# Shaping a minibinder against an ArsR family regulator

The binder covers a largely helical surface on an ArsR family transcriptional regulator from Eubacteriales. Hydrophobic side chains lie there beside polar and charged ones. Everything said here about binding, structures and outcomes alike, comes from computational prediction rather than measurement.

Target sequence: MFESRFKALGEPTRLNIIKLLSFKDLCVCELEEIMQISQPRISQHLKVLKQSGLVKERKEGQRRVCSLNTALLNNTMEEFMDYIAKPLQEIPELNEAYERLVDLDGESCTRKLKQ

Starting binder, 94 residues: GPREEVERYIARNFPNGQELLRSFYAVAMRKYRATREAVRAAGSEEEARRLIDRFRAQLRFLVAFNAQLLGGEEAERLLWPFAKRLFDRLFARI

The two are predicted to dock like this:
């Protein structure tokens, strides 16, 4: 499921890293300079993004160059759109919840409050 | 042609633009193929039309998303007409 990638994106600094890398591949030192974020902090954010697969790292000489995994980002957005577009009854994880939803009589909360 | 014009503009103005276009195209083509198969299995013209309309809405979202990664409104102005024409032509063949 795609939700682990959204967890990686769900932090402002990591979103900004993604945005910068969507424009241009950048080495780690350039990211530190551009974003004015301490080396330990930016390294931790990059670790999360690399573990999710959204950011890749390669060596070019002595430079550690980061790049956006554009294929994975686009696939993640496709997976999200596909999930949102499914009717509720076609989502297996929601089968029992959907049956309860359809049978909801509107009185459950009123009965509970009276107890 | 029109594809080459879009590609030249993107390559001139966005260092990672060609990679983004390639990944966009791959996703859009995969969704088109899935939609095509669903249309071929559709039981009515109405169902087929709904499937194609759903694809067009998803295509518009993907274009807007990738255009924002590429440079916003200007990139979208170039990418949307190209993408729309391409997939309208592909659906005309079904």
């Amino acid at each position: 499921m795609f939700e682990s990638r959204f967890k990686a994106l769900g932090e402002p600094t990591r979103l900004n890293i993604i945005k910068l890398l969507s424009f241009k591949d950048l080495c780690v030192c350039e990211l530190e300079e551009i974003m004015q974020i301490s080396q330990p902090r930016i390294s931790q954010h990059l670790k999360v993004l690399k573990q999710s697969g959204l950011v890749k790292e390669r060596k070019e000489g002595q430079r550690r160059v980061c790049s956006l995994n554009t294929a994975l980002l686009n696939n993640t957005m496709e997976e999200f759109m596909d999930y949102i577009a499914k009717p509720l009854q076609e989502i297996p994880e929601l089968n029992e919840a959907y049956e309860r939803l359809v049978d909801l009589d509107g009185e459950s909360c009123t009965r509970k409050l009276k107890q | 042609g029109p594809r080459e014009e879009v590609e030249r503009y993107i390559a001139r103005n966005f260092p990672n633009g060609q990679e983004l276009l390639r990944s966009f195209y791959a996703v859009a083509m995969r969704k088109y193929r899935a939609t095509r198969e669903a249309v071929r299995a559709a039981g009515s013209e109405e169902e087929a039309r709904r499937l194609i309309d759903r694809f067009r809405a998803q295509l518009r979202f993907l274009v807007a998303f990738n255009a924002q990664l590429l440079g916003g409104e200007e990139a979208e102005r170039l990418l949307w007409p190209f993408a729309k024409r391409l997939f309208d032509r592909l659906f005309a063949r079904i």

The starting binder meets the target through its second and third helices and the loop before helix 2. Each design is compared with the baseline, the best design up to that point. All replacements are in the binder.

## E19R and L69F

Together, E19R and L69F are expected to help binding. In helix 2, the glutamate rests against target T70, whereas arginine forms a salt bridge with target D25, despite the like charge of target R58 nearby. In helix 3, the larger phenylalanine keeps leucine's contact with target S22 and also reaches L73. Either charge pairing or added hydrophobic contact could explain the gain. This design becomes the baseline.

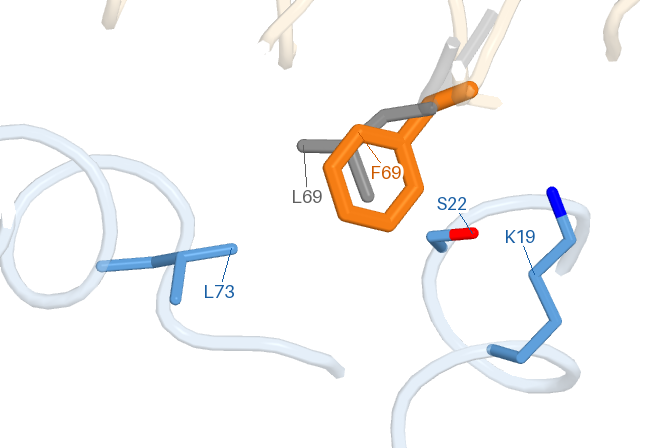
L69F beside target K19, S22 and L73, with the old side chain gray, the new one orange and target residues blue. Each close-up shows one of several predicted models, with close polar atoms joined by dashes; the discussion ignores those that don't recur across predictions.

## R54Q and Q68E

Combining R54Q with Q68E in helix 3 is also expected to help. Glutamine settles against target A85, which arginine only grazes. Position 68 loses a backbone hydrogen bond to target K19, and the new glutamate hardly meets that lysine, though their charges are complementary. Binder S23 also loses its packing against target A71. The contacts offer little explanation, but both replacements are carried forward.

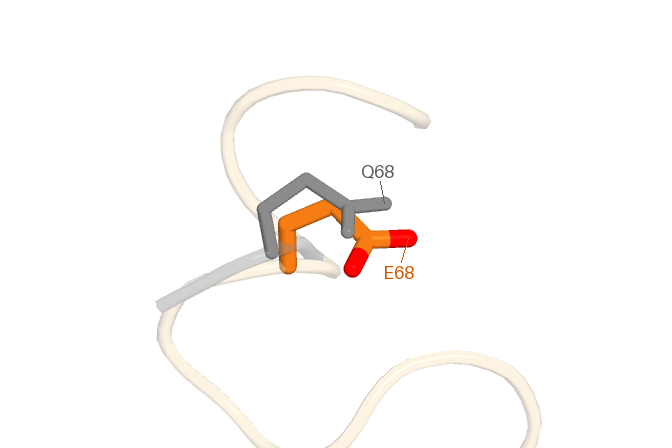
Q68E, with no target residue close enough to be drawn.

## P2E, K31R and F61W

With P2E, K31R and F61W, the expectation is that binding is badly hurt. Position 2 has no stable target contact either way. Arginine 31 keeps the salt bridge to target D82 and adds one to E78, while tryptophan covers target M77 and M81 as phenylalanine does. Elsewhere, binder P15, S23 and Q54 lose contacts with target K24, A71 and A85, respectively. An extra salt bridge does not guarantee a better design.

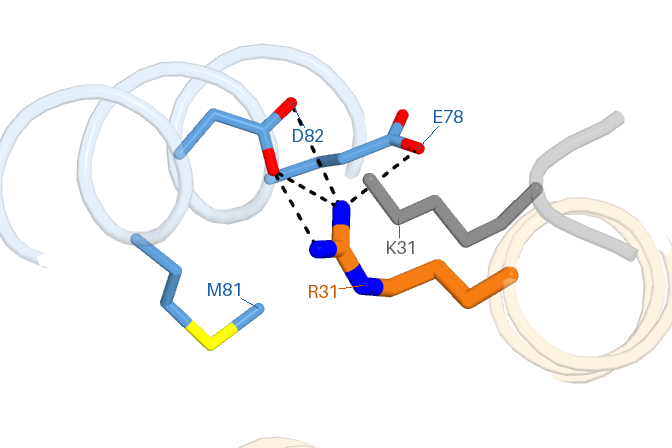
K31R with target E78, M81 and D82.

## F14E and R19K

F14E plus R19K is expected to hurt considerably. Loop position 14 still touches target F23, but a carboxylate is probably a poorer partner for that ring than another phenylalanine. Lysine 19 preserves arginine's contacts with target D25 and T70. Binder P15 again loses target K24, and S23 its hydrogen bond to the target A71 backbone. Neither replacement can be singled out.

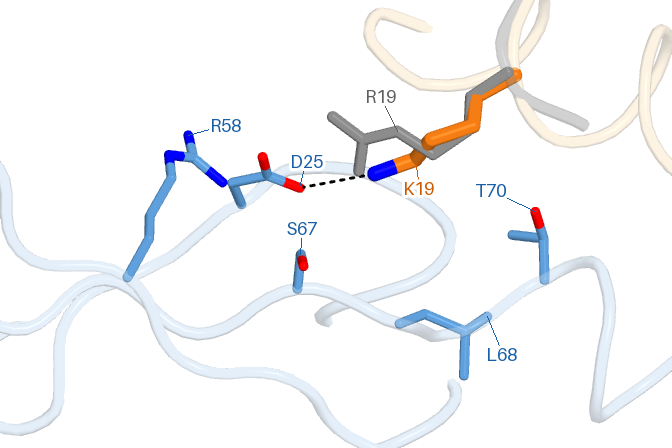
R19K among target D25, R58, S67, L68 and T70.

## G17Q, E47A and L86I

The trio G17Q, E47A and L86I is expected to hurt a great deal. Positions 47 and 86 have no lasting target contact before or after. Glutamine 17 reaches target F23, unlike glycine, and binder F69 gains target I18. However, binder P15 leaves target F23 and K24, and N16 loses its backbone hydrogen bond with target F23. A shifted loop or altered packing within the binder may be responsible.

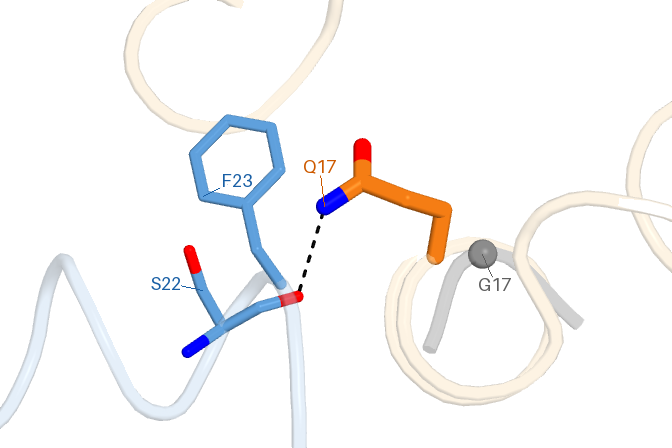
G17Q next to target S22 and F23.

## F61I and F65R

Introducing F61I and F65R is expected to hurt severely, and no reliable bound pose emerges. In the baseline, these helix 3 rings cover a hydrophobic strip on the target, F61 over M77 and M81, and F65 over L73 and M77. Isoleucine has less reach, and arginine brings a charge that is likely costly to bury there.

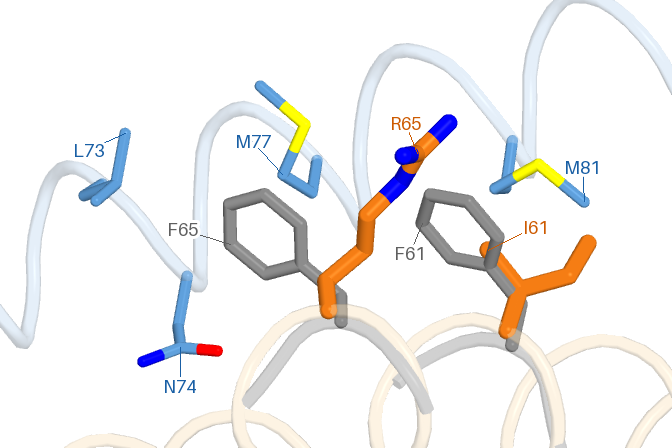
F65R and F61I laid onto the earlier design's pose, with target L73, N74, M77 and M81.

## V27I, R30W and F65L

V27I, R30W and F65L are together expected to hurt greatly, leaving the binder's position uncertain. Baseline V27 fits against target N74 and E78, and R30 hydrogen bonds to target N75. Added bulk at both sites may crowd this polar stretch, while leucine 65 may cover target L73 and M77 less fully than a ring does.

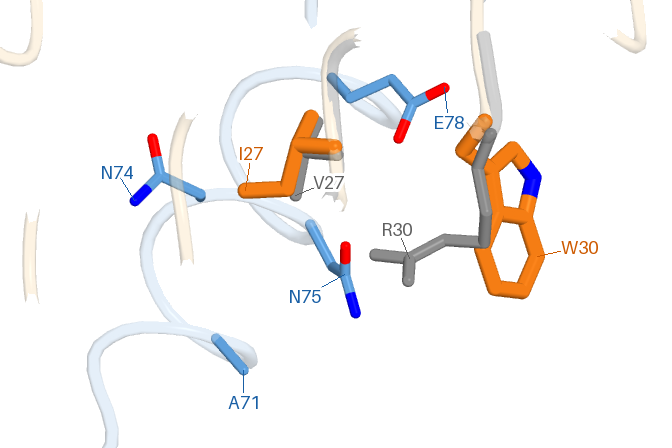
V27I and R30W laid onto the earlier design's pose, with target A71, N74, N75 and E78.

## G17Q, F61W and L78E

G17Q, F61W and L78E are expected to help. Glutamine supplies a hydrogen bond to target S22 that glycine lacks, and tryptophan extends the contact with target M77 and M81 to I84. Binder position 78, in helix 4, makes no consistent target contact. Binder S23, L62 and E68 gain packing against target N74, M77 and K19, respectively, although binder F14 and P15 let go of target F23.

G17Q and F61W each appeared earlier in a much poorer design, so their value seems to depend on the accompanying replacements. All three enter the baseline.

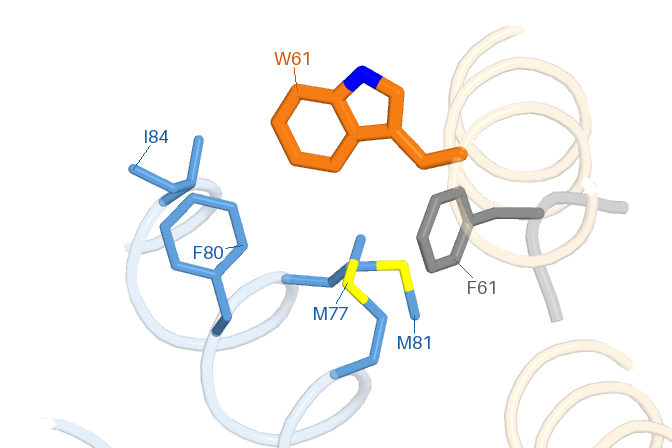
F61W with target M77, F80, M81 and I84.

## Q54H and F65R

Pairing Q54H with F65R is expected to hurt heavily, with no dependable pose. Baseline Q54 only brushes target A85, whereas F65 lies on target L73 and M77. Arginine 65 has now accompanied the loss of a clear pose with different partners, making charge on this hydrophobic patch the likelier cause.

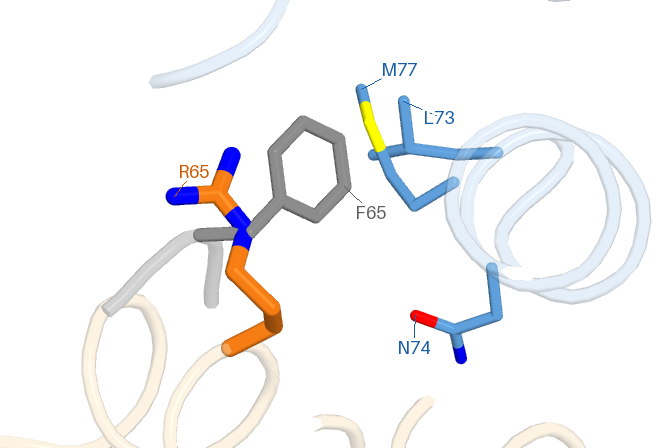
F65R near target L73, N74 and M77.

## V27Y and F69L

V27Y with F69L is expected to hurt markedly, and the complex cannot be modelled with confidence. Tyrosine may be too large for valine's place against target N74 and E78. Baseline F69 now nestles among target L15, I18, K19 and L73, with a backbone hydrogen bond to S22. Leucine would probably fill less of that space, though the starting binder does adopt a pose with it.

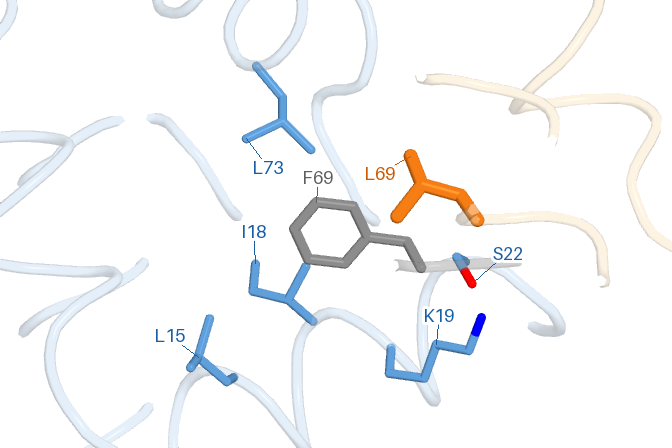
F69L among target L15, I18, K19, S22 and L73.

## N16E and L62I

Here N16E and L62I are expected to hurt substantially. The loop asparagine lies against target F23, but glutamate only skims S22 and F23. At position 62, isoleucine contacts target M81 in place of leucine's M77. Binder E68 also trades its packing and salt bridge with target K19 for a backbone hydrogen bond. Even a change in branching may shift a helix, although N16E could equally be the cause.

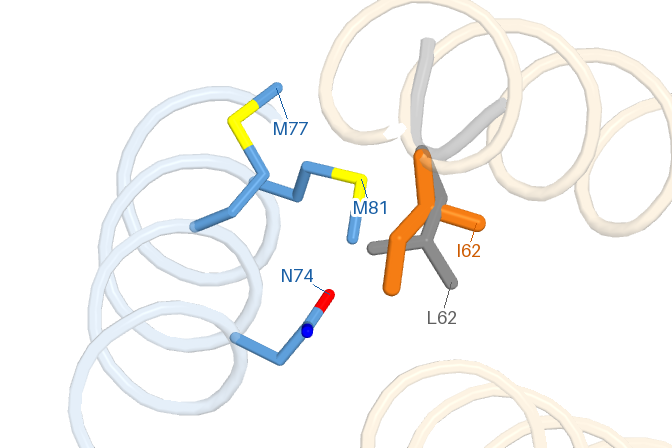
L62I with target N74, M77 and M81.

## R30H and K31E

R30H and K31E are expected to hurt sharply, and no trustworthy pose remains. Baseline R30 hydrogen bonds to target N75 and pairs with E78, while K31 lies along target E78 and pairs with D82. Histidine is shorter and mostly neutral, and glutamate reverses the charge, so attraction to this acidic patch probably becomes repulsion.

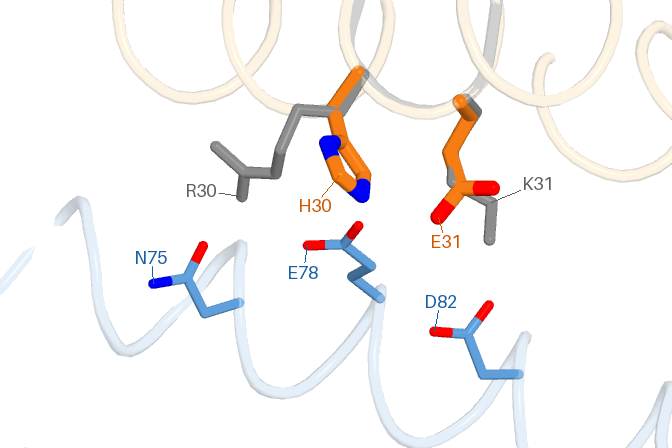
R30H and K31E laid onto the earlier design's pose, with target N75, E78 and D82.

## S23Y and V27E

In helix 2, S23Y and V27E are expected to hurt badly, leaving the pose unresolved. The small baseline serine tucks against target T70 and N74, hydrogen bonding to the T70 backbone and to N74. Tyrosine is unlikely to fit the same gap, and glutamate 27 would put a negative charge where valine meets target E78.

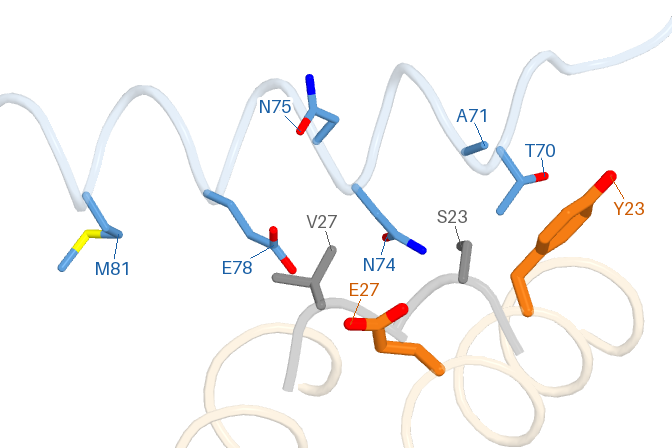
S23Y and V27E with target T70, A71, N74, N75, E78 and M81.

## S23E and F69K

The combination of S23E and F69K is expected to hurt greatly, again without a credible pose. Glutamate is longer than the serine beside target T70 and N74 and cannot donate a hydrogen bond as a hydroxyl does. Lysine 69 would bring charge among target L15, I18 and L73, close to the positive K19. Either mismatch might suffice.

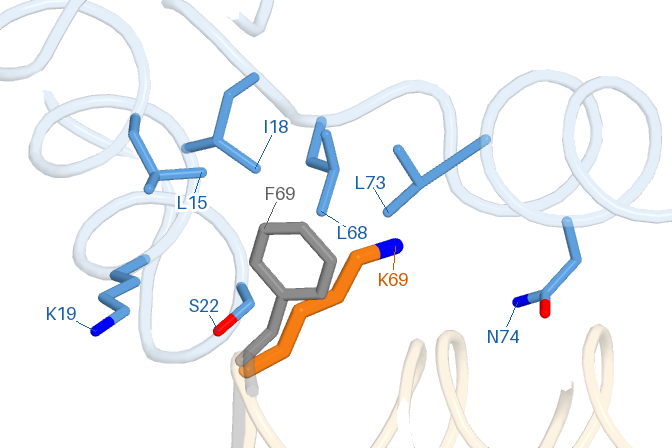
F69K laid onto the earlier design's pose, with target L15, I18, K19, S22, L68, L73 and N74.

## S23D, F24L and F65L

S23D, F24L and F65L are expected to hurt severely, and the binder finds no definite placement. Even the short aspartate adds charge at serine's close approach to target T70 and N74. Baseline F24 scarcely reaches target N74, so its replacement may matter more within the binder. Leucine 65 again removes the ring over target L73 and M77, suggesting that hydrophobicity alone may be insufficient.

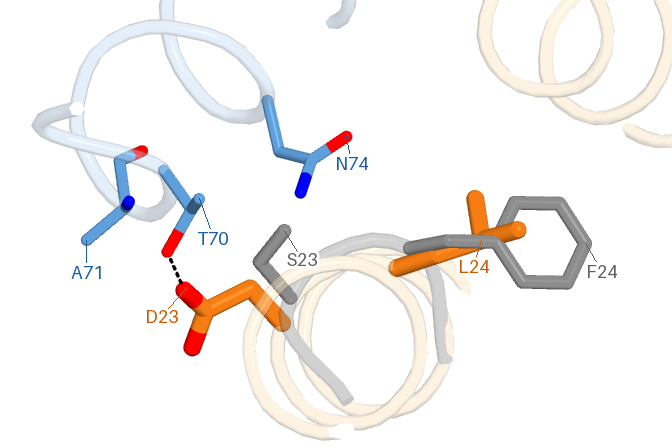
S23D and F24L beside target T70, A71 and N74.

## N13Y, W61F and F69L

N13Y, W61F and F69L are expected to hurt, though less drastically. Position 13 makes no persistent target contact in either form. Phenylalanine 61 retains target M77 and M81 but exchanges I84 for F80. Leucine 69 keeps only target K19, losing L15, I18, L73 and the bond to S22. Binder Q17 loses its bond to target S22 too.

Smaller side chains plausibly cover the hydrophobic surface less well. Since a pose survives with leucine 69, tyrosine 27 becomes the stronger suspect in their earlier pairing.

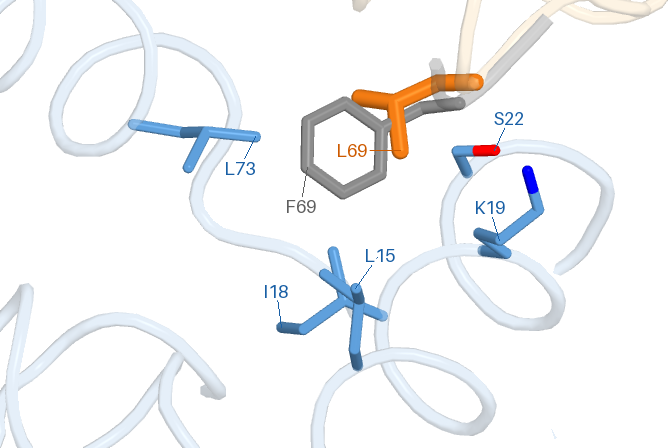
F69L with target L15, I18, K19, S22 and L73.

## F24Q, F65Q and F69D

Making F24Q, F65Q and F69D at once is expected to hurt profoundly, with no convincing pose. Baseline F24 is marginal to the interface, but F65 and F69 cover target L73 and its hydrophobic neighbours. Polar replacements probably give up that packing while being costly to strip of water.

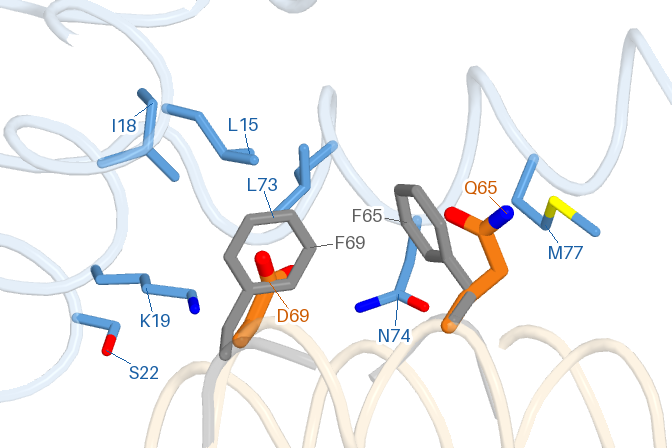
F69D and F65Q laid onto the earlier design's pose, with target L15, I18, K19, S22, L73, N74 and M77.

## Q54R and E68A

Q54R with E68A is expected to hurt considerably. Arginine loses glutamine's faint contact with target A85. Alanine replaces glutamate's packing and salt bridge at target K19 with a backbone hydrogen bond. Binder K31 also stops packing against target E78, and W61 leaves target I84. The lost charge pair is a plausible cause, but is not isolated.

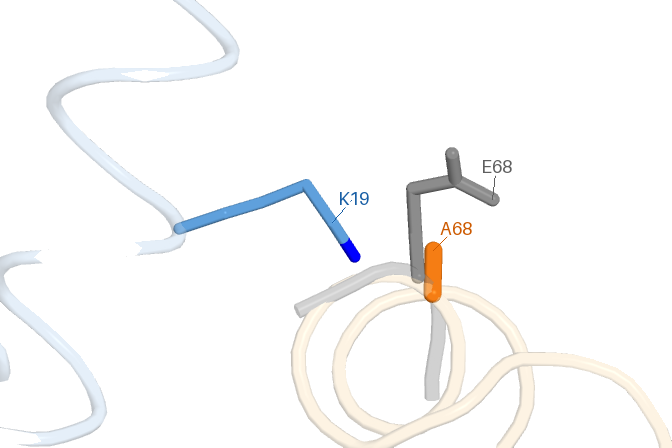
E68A beside target K19.

## What this target wants from a binder

The best design carries G17Q, E19R, R54Q, F61W, Q68E, F69F's parent replacement L69F, and L78E. It is expected to bind far better than the starting binder, and its interface is predicted with confidence.

Final binder: GPREEVERYIARNFPNQQRLLRSFYAVAMRKYRATREAVRAAGSEEEARRLIDQFRAQLRWLVAFNAEFLGGEEAERELWPFAKRLFDRLFARI

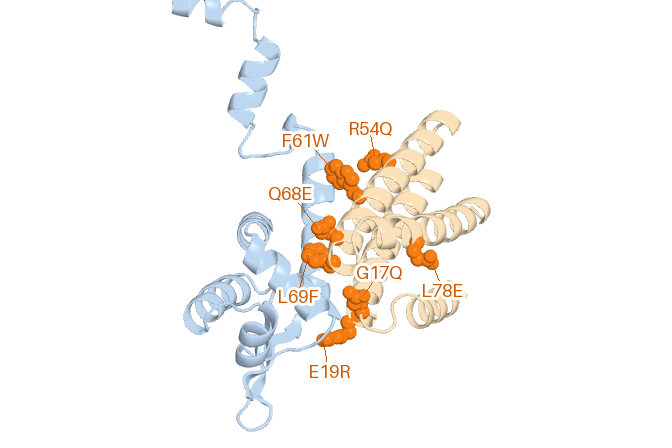
The final complex, with the target pale blue, the binder pale orange and side chains that differ from the start as orange spheres.

The predictions favor large aromatics along helix 3: W61 over target M77, M81 and I84, F65 over L73 and M77, and F69 among L15, I18, K19 and L73. Binder L62 adds hydrophobic contact with target M77.

Along helix 2, they favor small residues, S23 and V27, against the target's T70, N74 and E78. Binder S23 and N66 both hydrogen bond to target N74. Complementary charges flank this core, with binder R19 facing target D25, R30 facing E78, K31 facing D82, and E68 facing K19. In the loop, neutral N16 and Q17 meet target F23 and S22.

The predictions disfavor bulk or negative charge at binder positions 23 and 27, smaller or polar side chains at 65 and 69, and loss of positive charge at 30 and 31. Because replacements always came in groups, each single-position preference remains an inference.